# Side-chain replacements in a minibinder against a putative bacterial esterase

The target, a putative bacterial esterase: MTKRIIFIPGNSGGSPRDNWFPSVKKELEGFGLNVIAEEFPDNDLARASFWIPFLLNELQADENTLLVGHSSGAIAAMRFAEKYPLLGSVLVGAYYTDLNMEKEKLSGYFDSPWNWNNIRNNQQWITLFASQDDPWISIDEPRFIHKQLNCEYHEYTNQGHFGGDYEKLTFPELSLAIRRNLGMAL

The starting binder, 67 residues long: MSSDEDYEDAIYVARGPGYDDDDEWAEKLEKKLARIAKMAARNGLDSITVIVKDGDDVYEYELEIEN

Predicted starting complex, target first:
């Protein structure tokens, strides 16, 4: 069975060409991994009504799929895992509230309570990356997510939003986390 | 956005920082629109509106779906 890695960008023009996605893609492909770096519809708003069916039906994410989500993409990954099986997910700059922001309130991801048990039980592992100095997301958000998911958690002091607030062109720690969780040589 | 009326039944696409080259963006946008049209057809739509933001410029596309 071939494992597949799907990149999920953020809202406001997010693309798999952003920040560290190309560098991570090149690195993972160098180890023989299959990376799906497709453009998402509705990438200004990143609405759940478009992104969840896109992941399920167009990209056919399943129990052999690893989702790597940045910002809104991390939220889409969590909502997907709430309903559907995955191999695992990597969540970068994740949050679980609408941050009292209109675009987030309109996204559809925050219209119902989170079933953290489902998210945890529908995949084999979760890796969460967060930074205390994220200009948009309080560190309390990913700390709460970590508490709920009891997942692998990496907290930084100086990585901001991991891109978007600045240009972050590489993320070797993310590639390493994936390889470690897949049981690959380091 | 302060109301649902500001987000009509359209798909909203924005050009992000990863597309500095206008020719590359134009090629990618054409592919995005084609994929959106295919998805709209799968859902039984005769047409779909796509709003595209490119910096300060906003474009509206009405995609007619051939069934």
């Amino acid at each position: 069975m071939t494992k597949r890695i799907i990149f999920i960008p953020g809202n406001s023009g997010g693309s798999p060409r952003d920040n560290w996605f190309p560098s991570v893609k090149k690195e993972l492909e160098g180890f023989g991994l299959n990376v799906i770096a497709e453009e998402f519809p509705d990438n200004d708003l990143a609405r759940a009504s478009f992104w969840i069916p896109f992941l399920l039906n167009e990209l056919q994410a399943d129990e052999n799929t690893l989702l790597v989500g940045h910002s809104s993409g991390a939220i889409a990954a969590m909502r997907f895992a709430e309903k559907y099986p995955l191999l695992g997910s990597v969540l970068v700059g994740a949050y679980y509230t609408d941050l009292n922001m209109e675009k987030e309130k309109l996204s559809g991801y925050f219209d119902s309570p989170w079933n953290w048990n489902n998210i945890r039980n529908n995949q084999q592992w979760i890796t969460l990356f967060a930074s205390q100095d994220d200009p948009w997301i309080s560190i309390d958000e990913p700390r709460f997510i970590h508490k709920q998911l009891n997942c692998e958690y990496h907290e930084y002091t100086n990585q901001g939003h991991f891109g978007g607030d600045y240009e972050k062109l590489t993320f070797p720690e993310l590639s390493l986390a994936i390889r470690r969780n897949l049981g690959m040589a380091l | 956005m302060s109301s649902d009326e500001d987000y009509e039944d359209a798909i909203y696409v924005a050009r992000g920082p990863g597309y500095d080259d206008d020719d590359e963006w134009a090629e990618k946008l054409e592919k995005k629109l084609a994929r959106i049209a295919k998805m709209a057809a799968r859902n039984g739509l005769d047409s779909i509106t796509v709003i595209v933001k490119d910096g300060d410029d906003v474009y509206e596309y009405e995609l007619e779906i051939e069934n």

The site combines loops carrying target Arg17 and Glu39 through Arg47 with a helical stretch that presents Phe50, Phe54 and Glu58. The binder's first strand runs along target Asp42 to Asp44, while its second helix faces the glutamates and Phe54. All structures here are modeled, so every effect on binding is a prediction, not a measurement.

## Glu24Gln

After Glu24Gln, the binder shows a large predicted loss in affinity relative to the start. Glu24, in its second helix, forms a salt bridge with target Arg17. Glutamine keeps the size but drops the charge, and the variant finds no reliable placement, suggesting that the charge matters. The replacement is dropped.

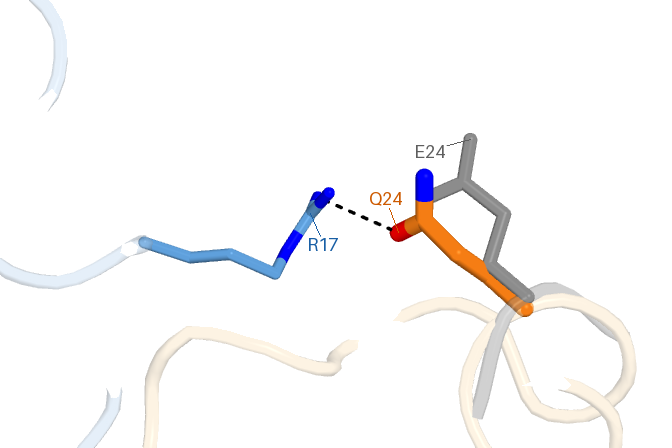
Glu24Gln beside target Arg17, with the old side chain gray, the new one orange and target residues blue. Dashes in these pictures mark polar contacts in a single prediction; only those that persist from model to model count as bonds in the text.

## Arg35Thr

The Arg35Thr variant is predicted to gain affinity and becomes the best design so far. In the second helix, threonine gives up arginine's salt bridge with target Glu38 but still touches Phe54. Binder Asp6 also gains contacts with target Ser49 and Phe50, so the shorter side chain may let the binder settle more closely.

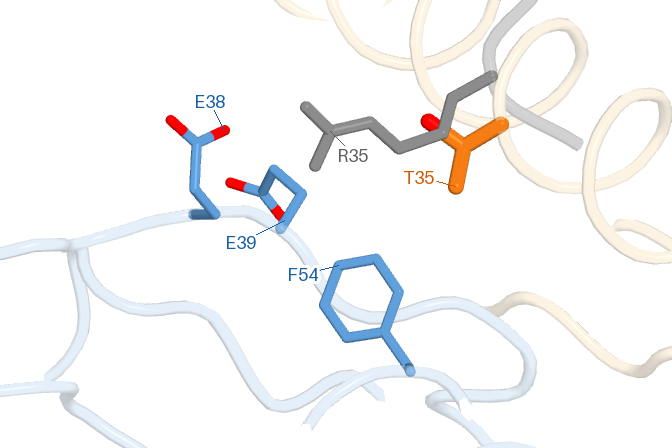
Arg35Thr with target Glu38, Glu39 and Phe54.

## Asp6Leu/Tyr19His/Glu24His/Lys38Met

With Asp6Leu/Tyr19His/Glu24His/Lys38Met, the binder is expected to be far looser than the best design so far. Binder positions 6, 24 and 38 lose their salt bridges to target Arg47, Arg17 and Glu58, respectively, although His24 hydrogen-bonds to Arg17. Loop residue 19 leaves Arg17 and Glu39 for target Glu167. Lost charge pairing is a plausible cause, but no single replacement can be blamed, and none is kept.

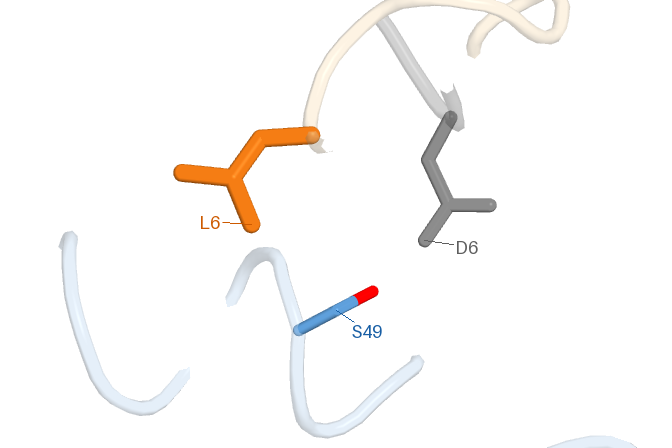
Asp6Leu near target Ser49, with the old binder laid onto the new pose.

## Tyr12His

Between the best design so far and the Tyr12His variant, the better predicted binder is the variant, which is carried forward. Like tyrosine, this first-strand histidine rests on target Leu45 and makes hydrogen bonds through the backbone with Asp42, Asn43 and Asp44. Binder Lys53 stops packing against Asp44. These contacts do not explain the gain.

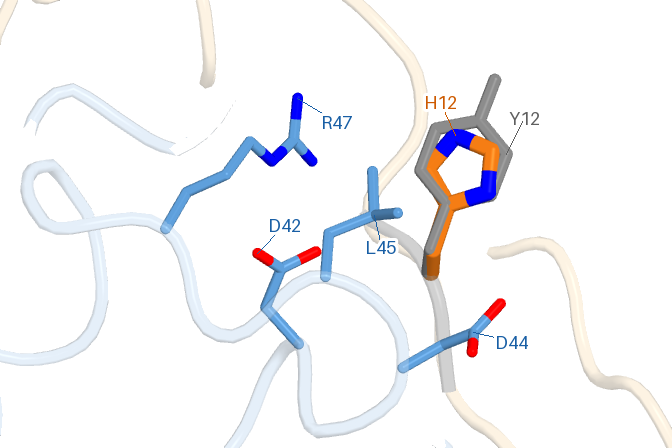
Tyr12His with target Asp42, Asp44, Leu45 and Arg47.

## Asp4Tyr

Asp4Tyr makes predicted binding much weaker and is discarded. Asp4, in the binder's first helix, has no lasting contact with the target, yet the variant cannot be placed with confidence. The contacts offer no reason.

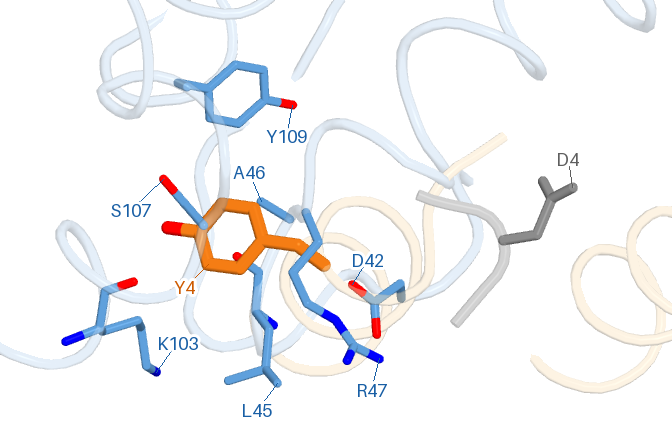
Asp4Tyr laid onto the earlier design's pose, with target residues including Asp42, Leu45 and Arg47.

## Ser2Phe/Gly18Ala/Tyr19Phe/Lys32Tyr

After Ser2Phe/Gly18Ala/Tyr19Phe/Lys32Tyr, the binder shows a predicted loss in affinity, and the set is dropped. Near the binder's N-terminus, Phe2 newly meets target Ala48, Ser49 and Ile52, while loop residue Ala18 only grazes the surface. Phe19, lacking tyrosine's hydroxyl, loses its hold on target Arg17 and Glu39. In the second helix, Tyr32 lies against target Glu39, Phe40 and Pro41 but lacks lysine's salt bridge to Glu39. Binder Glu24 also loses its bridge to Arg17. Together, the polar losses may outweigh the added packing.

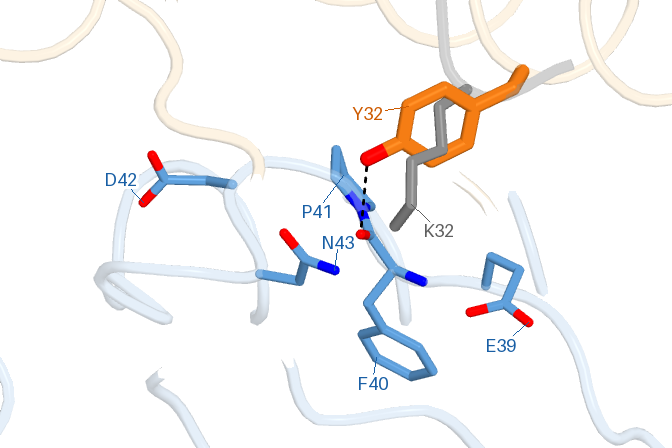
Lys32Tyr with target Glu39 through Asn43.

## Ile11Val

The Ile11Val variant is expected to lose much of its affinity and is not kept. Ile11, in the first strand, packs against target Asp42 and Phe50. Valine is just one carbon smaller, yet no dependable complex emerges, which suggests a closely fitted space.

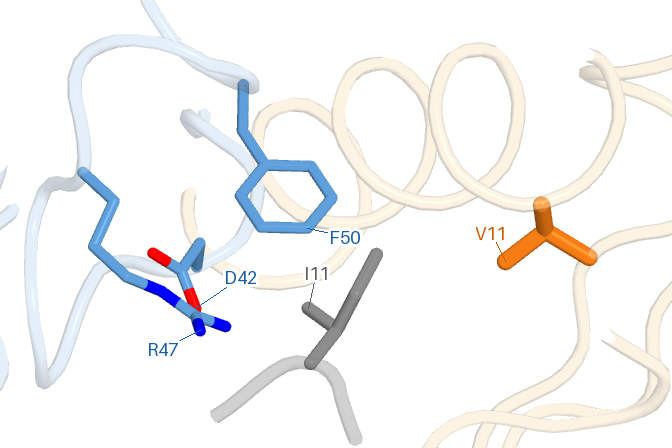
Ile11Val laid onto the earlier design's pose, with target Asp42, Arg47 and Phe50.

## Lys38Leu

With Lys38Leu, the binder is predicted to be far looser, so lysine stays. From the second helix, Lys38 forms a salt bridge with target Glu58. Leucine cannot pair with a carboxylate, and the variant's position on the target becomes uncertain. Positive charge appears useful here, consistent with the earlier set containing Lys38Met.

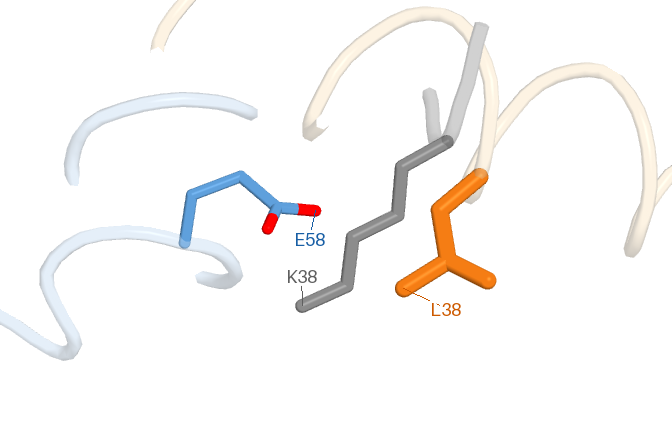
Lys38Leu laid onto the earlier design's pose, beside target Glu58.

## His12Val

Against the His12Val variant, the best design so far is by far the better predicted binder and is retained. The variant has no convincing binding mode. Valine could in principle make histidine's backbone hydrogen bonds, so the side chain seems to matter too. Perhaps a flat ring, as in histidine or tyrosine, suits target Leu45 better than a short branched group.

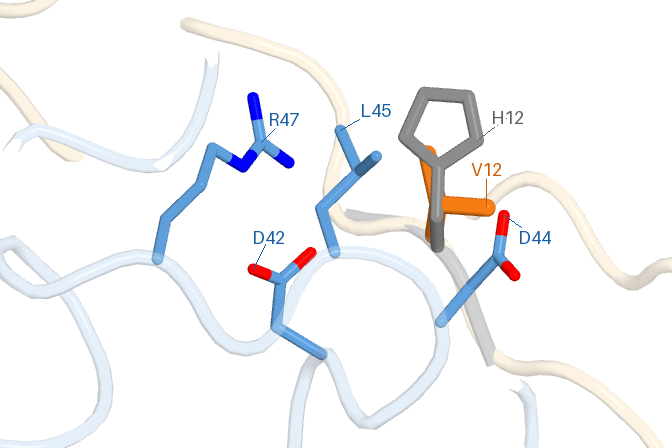
His12Val with target Asp42, Asp44, Leu45 and Arg47.

## Ile11Tyr

Ile11Tyr makes modeled binding much weaker and is rejected. Isoleucine's fit against target Asp42 and Phe50 gives way to an unreliable placement. Since both a smaller and a larger side chain fare badly, the position probably selects for shape as well as hydrophobicity.

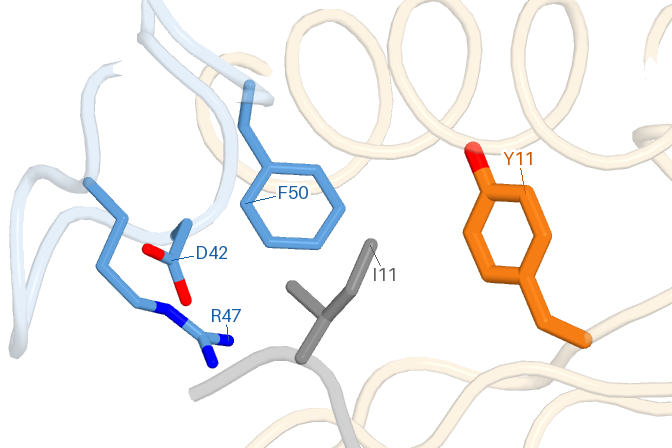
Ile11Tyr laid onto the earlier design's pose, with target Asp42, Arg47 and Phe50.

## Asp6Trp

After Asp6Trp, the binder shows a loss in predicted affinity, so aspartate stays. In the first helix, Asp6 pairs with target Arg47 and hydrogen-bonds to Ser49. Tryptophan keeps only the contact with target Phe50, from which binder Tyr7 and Met39 disengage. The large ring may crowd out its neighbors without making up for the lost polar bonds.

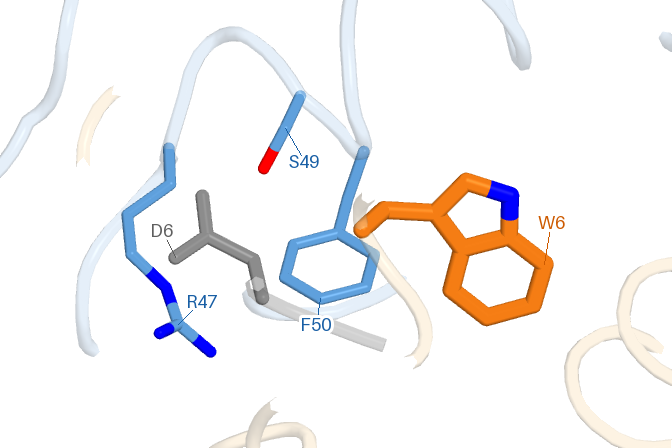
Asp6Trp with target Arg47, Ser49 and Phe50.

## Val13Ile/Gly18Ala/Lys28Gln/Ala41Lys

The Val13Ile/Gly18Ala/Lys28Gln/Ala41Lys variant is predicted to gain affinity and becomes the best design so far. In the binder's loop, Ala18 packs against target Arg17 where glycine only brushed it, and Tyr19 gains a hydrogen bond to the same arginine. Binder Asp6 adds packing against target Arg47. Strand residue 13 remains marginal. In the second helix, Gln28 largely withdraws from target Glu39 and residue 41 still makes no persistent contact.

A better grip on Arg17 may explain the gain, but no replacement is isolated, and Gly18Ala also appeared in a set predicted to bind worse.

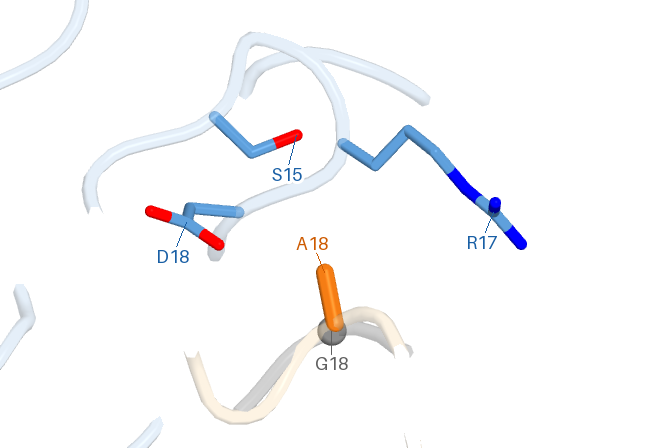
Gly18Ala with target Ser15, Arg17 and Asp18.

## Glu8Pro

With Glu8Pro, the binder is expected to be about as tight as the best design so far, and the replacement is not adopted. Glu8, in the first helix, makes no regular contact, whereas proline lies against target Arg47, Ser49 and Phe50. Binder Met39 and Ile48 also gain packing, but Asp6 loses its bonds to Arg47 and Ser49. The gains and losses seem to cancel.

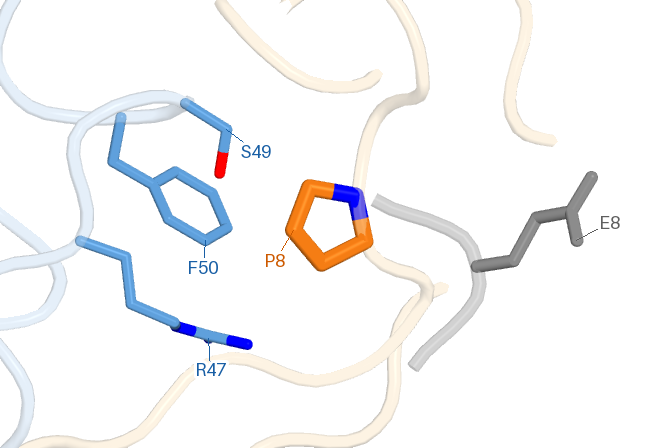
Glu8Pro with target Arg47, Ser49 and Phe50.

## Gly16Arg

Of the best design so far and the Gly16Arg variant, the former is much the better predicted binder and is kept. Gly16, in the binder's loop, scarcely reaches target Gly13. Arginine packs there, hydrogen-bonds to the backbone of target Asn11 and Ser12, and pairs with Asp18. However, binder Ala18 loses its contact with target Arg17, Tyr19 its hydrogen bond to Arg17, and Lys32 its hydrogen bond to the Phe40 backbone. The new contacts may come at the price of shifting the loop.

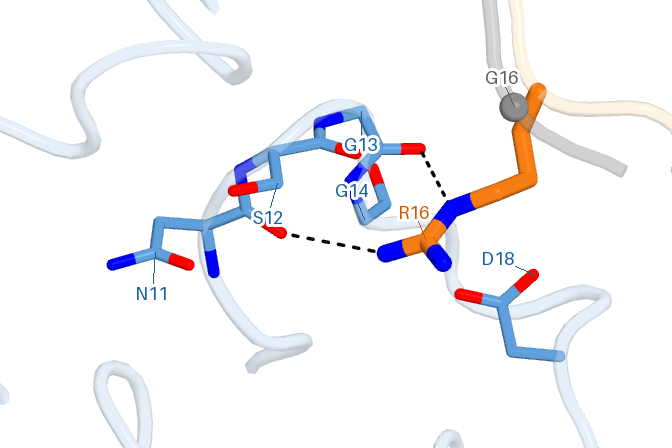
Gly16Arg with target Asn11 through Gly14 and Asp18.

## Asp4Tyr

Asp4Tyr, now made in the design carrying Val13Ile/Gly18Ala/Lys28Gln/Ala41Lys, leaves predicted binding about the same and is not adopted. Neither side chain engages the target steadily. The earlier large loss therefore seems tied to that background, or to uncertainty in the modeling.

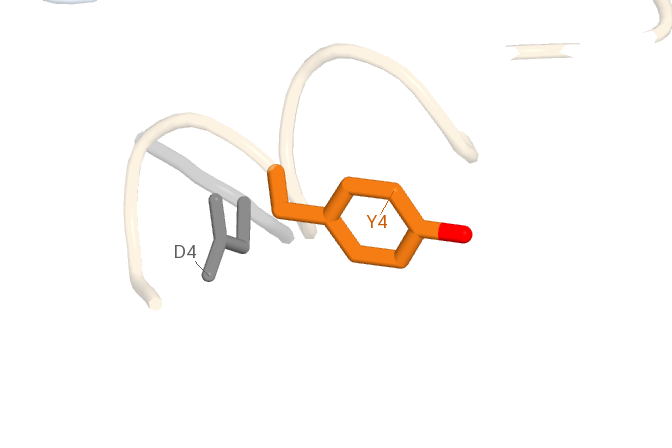
Asp4Tyr, with no target residue close enough to be drawn.

## Asp9Asn

After Asp9Asn, the binder shows roughly unchanged predicted affinity, and aspartate is retained. This loop residue only skims target Arg47, and asparagine makes no stable contact. A charge so loosely engaged probably contributes little.

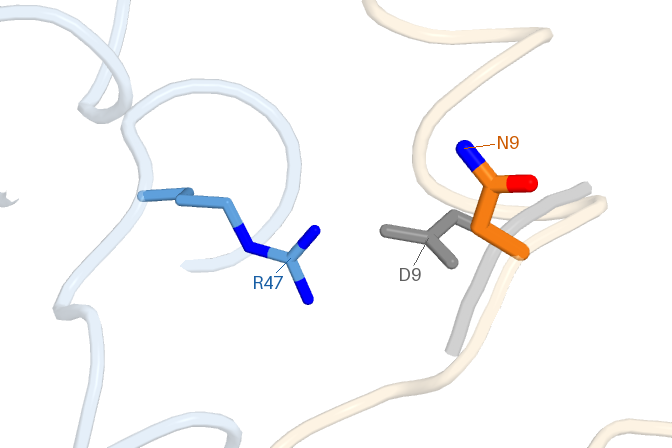
Asp9Asn near target Arg47.

## What the target wants from a binder

The best design overall carries Tyr12His/Val13Ile/Gly18Ala/Lys28Gln/Arg35Thr/Ala41Lys. It has a confidently modeled interface and is predicted to bind far better than the start.

Its sequence: MSSDEDYEDAIHIARGPAYDDDDEWAEQLEKKLATIAKMAKRNGLDSITVIVKDGDDVYEYELEIEN

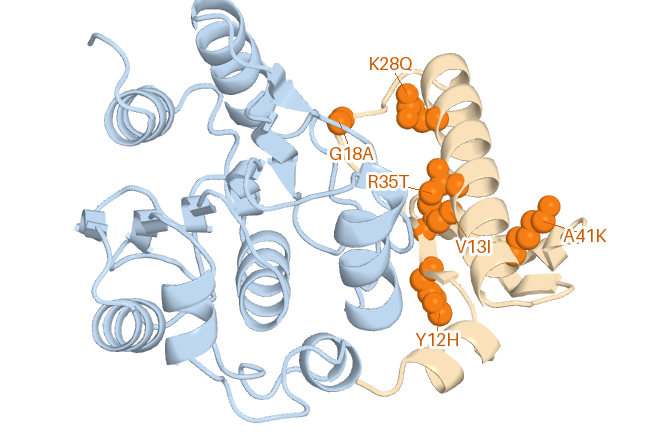
The final complex, with the target pale blue, the binder pale orange and side chains that differ from the start as orange spheres.

The predictions favor a binder strand hydrogen-bonded along target Asp42 to Asp44, with isoleucine at position 11 against target Phe50 and histidine at 12 against Leu45. At binder position 35, threonine is preferred to arginine beside target Phe54.

Around this core, they favor matched charges: binder Glu24 with target Arg17, Lys38 with Glu58, and Asp6 with Arg47, though packing nearby may compensate for the last. Binder Tyr19 and Lys32 hold target Glu39, but were changed only in groups. Binder Met39 and Arg42 add contacts along the target helix and were never varied.

The predictions argue against neutralizing binder Glu24 or Lys38, resizing Ile11, or placing valine at 12, tryptophan at 6 or arginine at 16. Added contacts are no assurance of a predicted gain when established ones are lost in exchange.